A minibinder against a bacterial nucleotidyltransferase domain

The surface we are looking at belongs to a bacterial polymerase beta nucleotidyltransferase domain-containing protein. The patch covered by the binder spanned helices, strands and loops, mixing aliphatic and aromatic side chains with charged ones.

Here is the target sequence: MASADGEIAVLWLYGSRAKNTATETSDYDLAVAFHTPEKRPLERRLRPELLAQHWRNQLDLAEDMLSVVDINQAPIPLAMVIIRTGRVLQVNDPLRLAREENRISSMWELDYQFHVRKFATSDTQEPDCGN

And here is the starting minibinder, 66 residues long: SRRTAEEFAAILQERGFDPDDEDQMPEMLDLFMEYMAERGGAPSLFALYEAFVSAWLAFRRRVRRQ

The binder's third helix supplied most of the contacts, lying across target P77, L78 and V81 and reaching W108 and Y112. Its second helix met target P75, H115 and K118. Each candidate made one replacement in the best design so far, which I will call the baseline. All structures and outcomes here were computed, with no binding measurements behind them.

Let us begin with F46V, in the third helix, which scored about level with the baseline. Phenylalanine had rested against target M80, V81, R84 and T85, whereas valine touched W108. The new contact may have offset the lost ones, and the baseline stayed as it was.

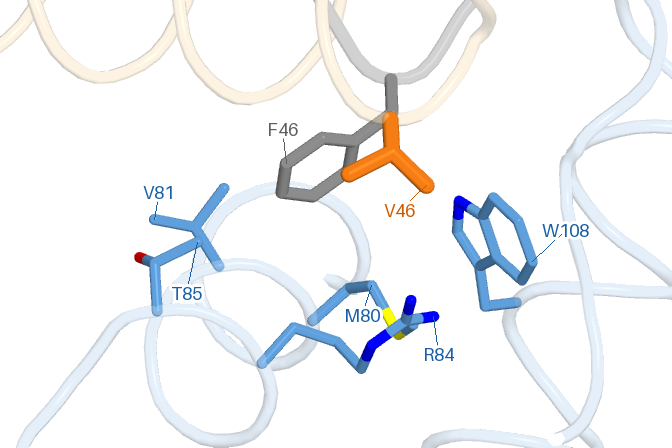
F46V with target M80, V81, R84, T85 and W108, showing the old side chain in gray, the new in orange and target residues in blue. Only one of the repeated predictions is pictured each time, with dashes for its possible hydrogen bonds; the text goes by what most predictions agree on, which may be fewer bonds.

One turn along, E50A also made little difference to the score. Glutamate had formed a salt bridge with target K19, while alanine only grazed V81. That bridge seemed dispensable here, though the baseline kept its glutamate.

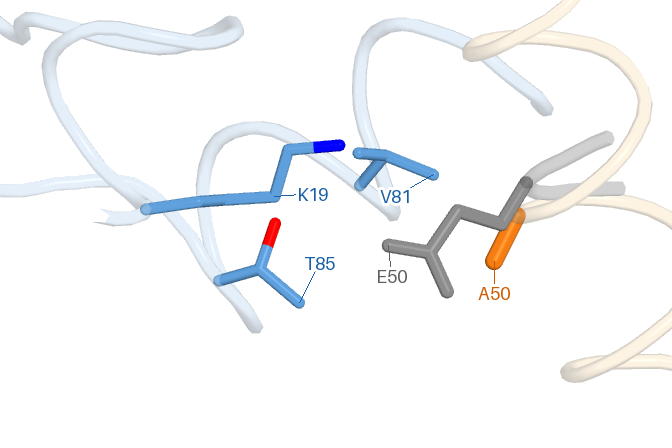
E50A with target K19, V81 and T85.

S54D, another turn along, was superior by the score. Serine had made no lasting contact, but aspartate paired with target K19. A second carboxylate near that positive lysine probably explained the gain, and this candidate became the baseline.

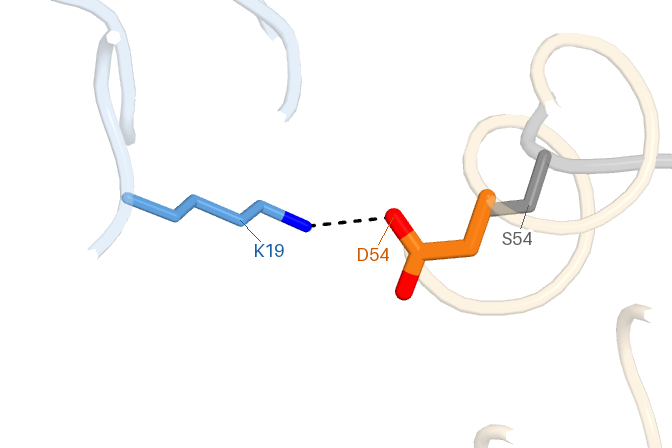
S54D with target K19.

In the second helix, M33R was expected to give a stronger binder. Methionine had lain against target H115 and F119, yet arginine found no steady partner. Binder D30 also lost its salt bridge to target K118, and binder L48 its contact with target F119. These losses did not explain the improvement, but the arginine was carried forward.

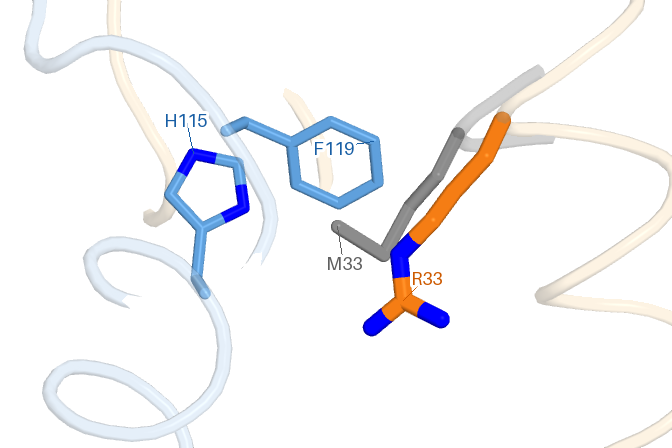
M33R with target H115 and F119.

M25L, in the same helix, was far inferior by the score. Both side chains sat against target P75, so the contacts offered no clear reason. Perhaps branched leucine fitted the proline ring less comfortably than flexible methionine did.

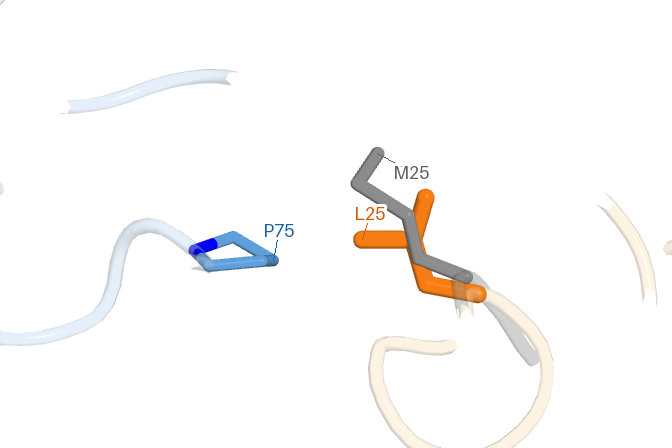
M25L with target P75.

Near the end of the third helix, R64Y produced a candidate expected to be a weaker binder. Arginine and tyrosine both touched target D64. Although there had been no salt bridge, a positive charge may have suited that acidic neighbour better than a neutral ring.

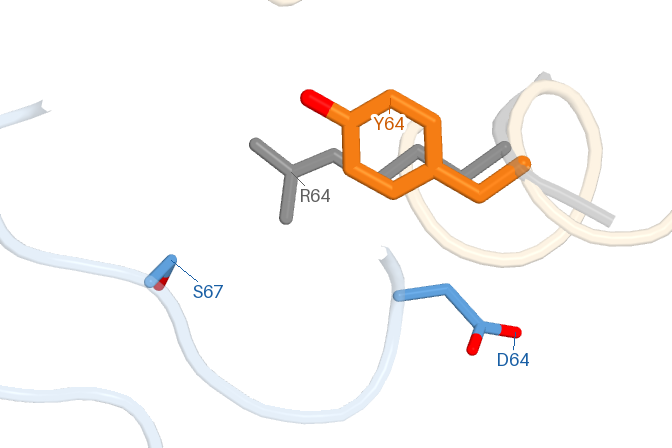
R64Y with target D64 and S67.

With D54L, the design was far inferior by the score. The salt bridge to target K19 was no longer possible, and the binder could not be placed reliably. Serine had lacked that bridge too, so a greasy side chain beside the lysine's charge may have carried an additional cost.

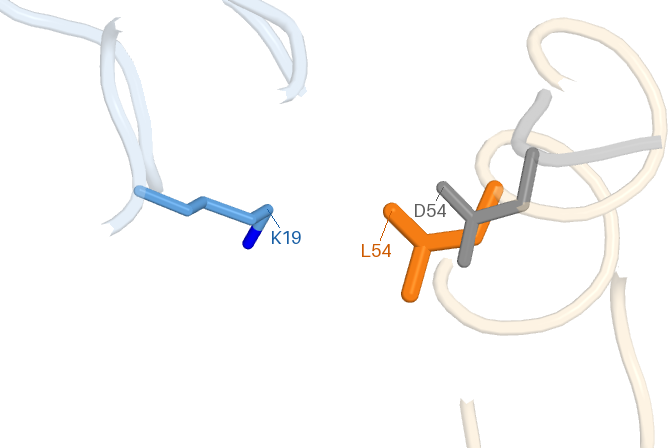
D54L with target K19.

L45P, early in the third helix, was inferior by the score. Leucine had touched target W108, Y112 and H115, and proline kept only the first two. Binder R33 picked up H115 and binder V53 met target P77, while binder R64 left target D64. Proline's shorter reach or constrained backbone may have been responsible.

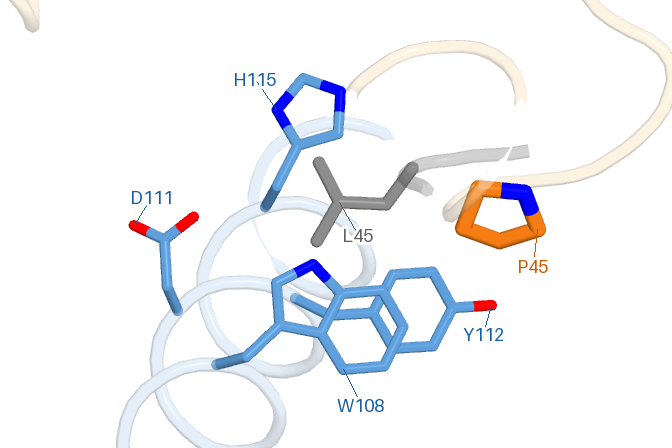
L45P with target W108, D111, Y112 and H115.

The candidate carrying Y49F, a turn further on, was expected to be a much weaker binder. The ring still met target P77 and W108, and now H115, but without the hydroxyl it could not hydrogen-bond to D111. The binder shifted, separating its L45 from target W108 and its R64 from target D64. The hydroxyl may therefore have helped position the helix.

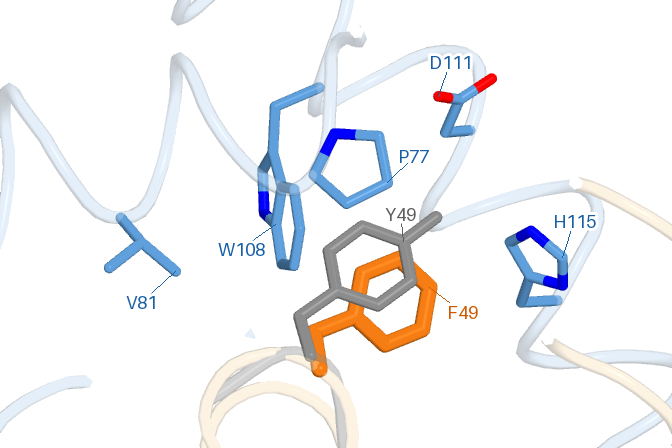
Y49F with target P77, W108, D111 and H115.

At the same position, Y49R was far inferior by the score. Arginine could in principle have paired with target D111, but no dependable binding arrangement emerged. Together, these candidates suggested that the site suited an aromatic ring and a hydroxyl in combination.

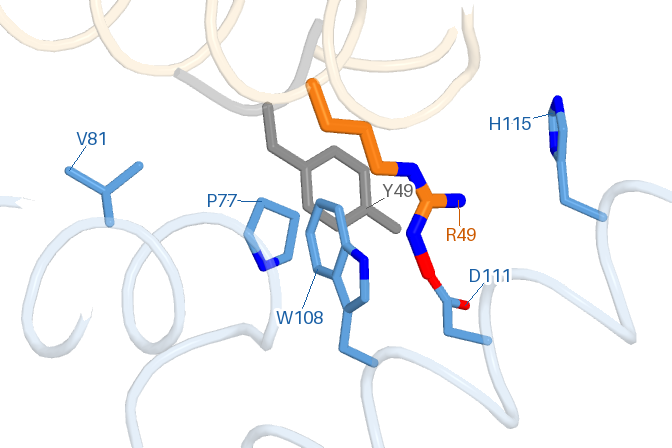
Y49R with target P77, W108, D111 and H115.

V53Y, midway along the third helix, roughly tied with the baseline and was not kept. Valine had contacted target L78 and V81, whereas tyrosine met P77 and L78 as the binder moved. Binder E50 and L57 gained contacts with target V81 and D29. Meanwhile, binder M25 and W56 left target P75 and L78, and binder Y49 lost its hydrogen bond. Gains and losses apparently balanced.

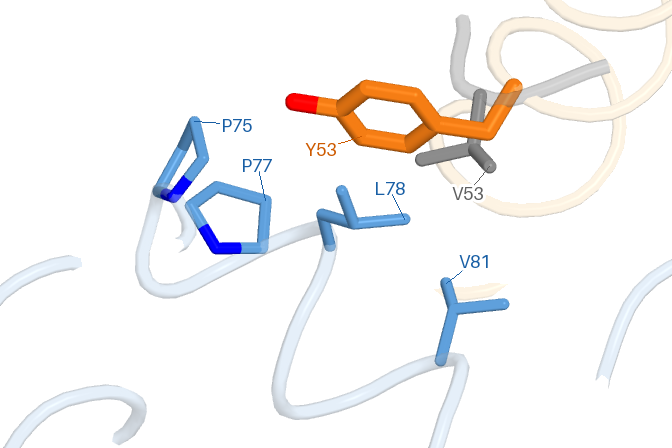
V53Y with target P75, P77, L78 and V81.

Further down that helix, R60Y was expected to make a much weaker binder. Arginine had formed a salt bridge with target D29 and a hydrogen bond with S67, both on strands. With tyrosine, the binder's placement became uncertain, possibly because a rigid ring fitted poorly there.

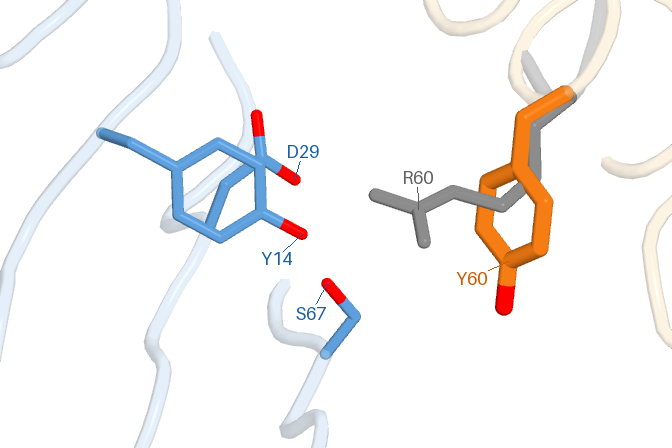
R60Y laid onto the earlier design's pose, with target Y14, D29 and S67.

V53M came out far inferior by the score. Valine had nestled against target L78 and V81, but methionine left no trustworthy model of the complex. Size alone could not explain this, since the larger tyrosine had been tolerated.

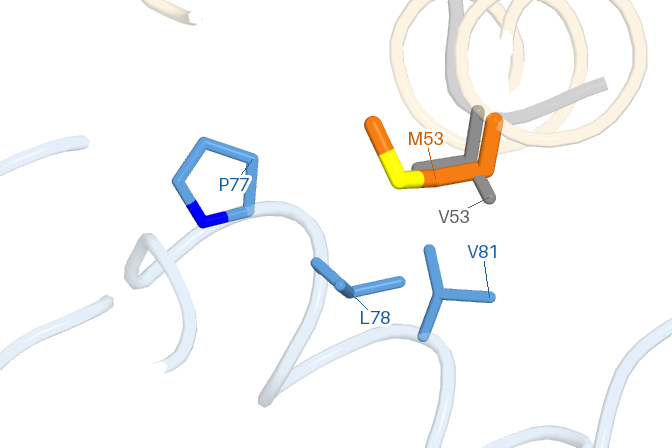
V53M with target P77, L78 and V81.

Next door, F52S yielded a candidate predicted to be a much weaker binder. Phenylalanine had only brushed target P77, and serine made no persistent contact, so the interface hardly accounted for the drop. The ring may instead have supported the binder's own fold.

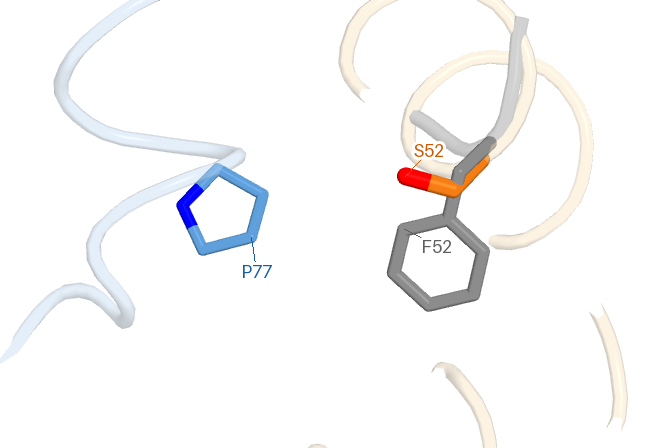
F52S with target P77.

Back in the second helix, E22F was far superior by the score. Glutamate had touched only target Q73. Phenylalanine kept that contact and added V69, A74, P75 and L78, a largely nonpolar patch. Covering it with a ring probably buried hydrophobic surface that a carboxylate suited poorly. This candidate became the baseline.

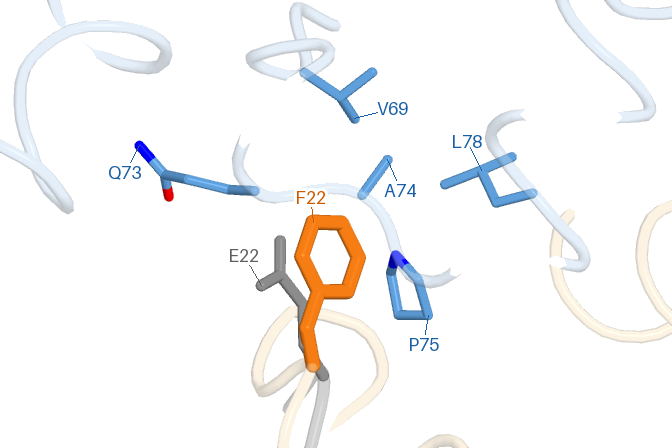
E22F with target V69, Q73, A74, P75 and L78.

D18T, in a binder loop, left the score essentially unchanged and was not adopted. Neither side chain held a steady contact with the target, which was consistent with that indifference. Elsewhere, binder F46 gained a contact with target W108.

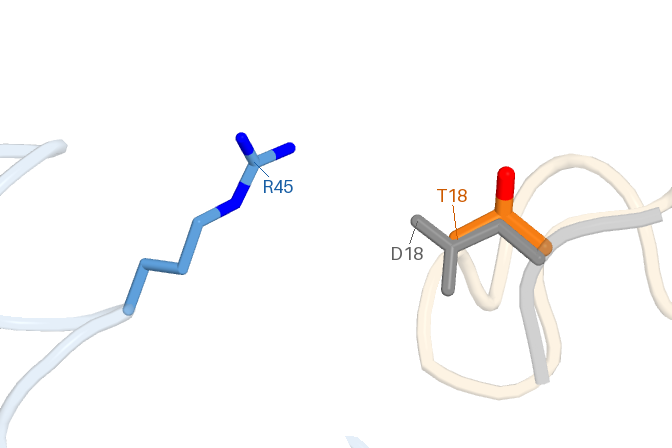
D18T with target R45.

R60M scored on a par with the baseline, so arginine stayed. Methionine gave up the salt bridge to target D29 and the hydrogen bond to S67, but still leaned on S67. Binder R61 paired with target D27, and binder F46 and L57 reached target W108 and D29, perhaps compensating. Set beside the tyrosine result, this suggested that flexibility mattered more than charge.

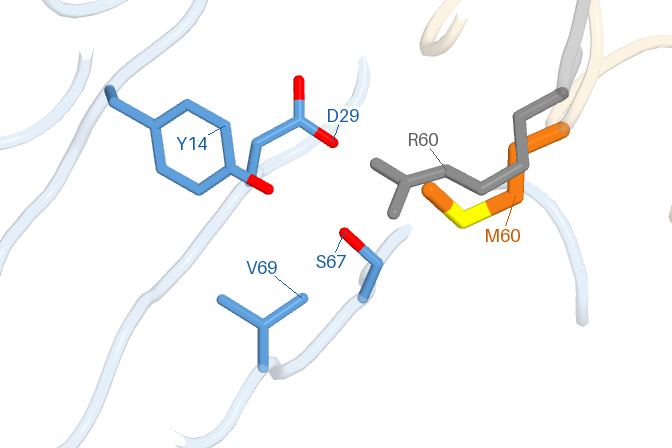
R60M with target Y14, D29, S67 and V69.

With L45N, the candidate was expected to be a weaker binder. Leucine in this baseline had contacted target D111, Y112 and H115, while asparagine retained only Y112. Binder R33 gained contact with H115, and binder Y49 packed less against target D111. Like proline, asparagine lost H115, suggesting that leucine's nonpolar reach was useful.

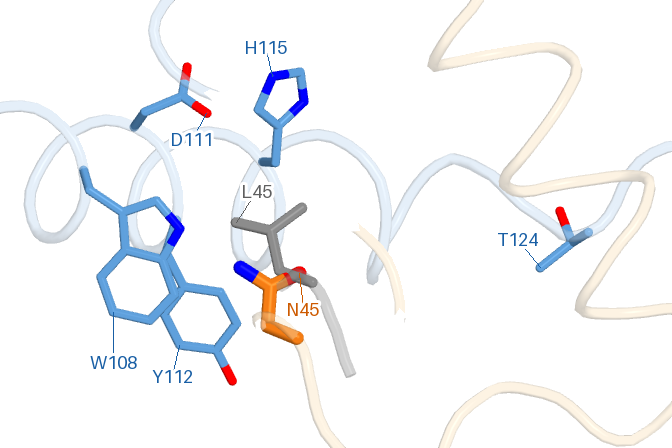
L45N with target W108, D111, Y112 and H115.

The best design overall was S54D+M33R+E22F, far superior to the start by the score, with a confidently predicted interface.

Here is its sequence: SRRTAEEFAAILQERGFDPDDFDQMPEMLDLFREYMAERGGAPSLFALYEAFVDAWLAFRRRVRRQ

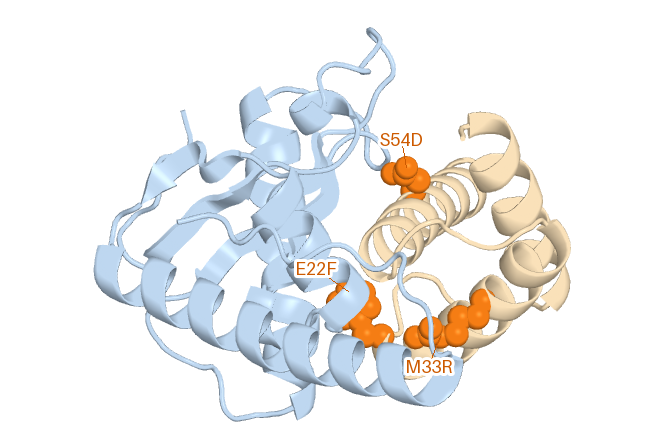
The whole complex, with the target in pale blue, the binder in pale orange and the side chains of S54D+M33R+E22F as orange spheres.

So what did this target want from a binder? The predictions favored a hydrophobic centre: phenylalanine at binder position 22 over the patch around target P75, methionine at 25 beside it, and leucine at 45 against target Y112 and H115. They favored tyrosine at binder position 49, offering its ring to target P77 and W108 and its hydroxyl to D111. Among the charged positions, they preferred aspartate at 54 facing target K19 and arginine at 64, as well as arginine at 33 for reasons the contacts left open.

Other binder positions allowed some choice: phenylalanine or valine at 46, glutamate or alanine at 50, valine or tyrosine at 53, and a long, flexible side chain at 60. The predictions argued against leucine at 25 or 54, proline or asparagine at 45, phenylalanine or arginine at 49, methionine at 53 and tyrosine at 60 or 64. They also favored keeping binder F52, however little of the target it touched.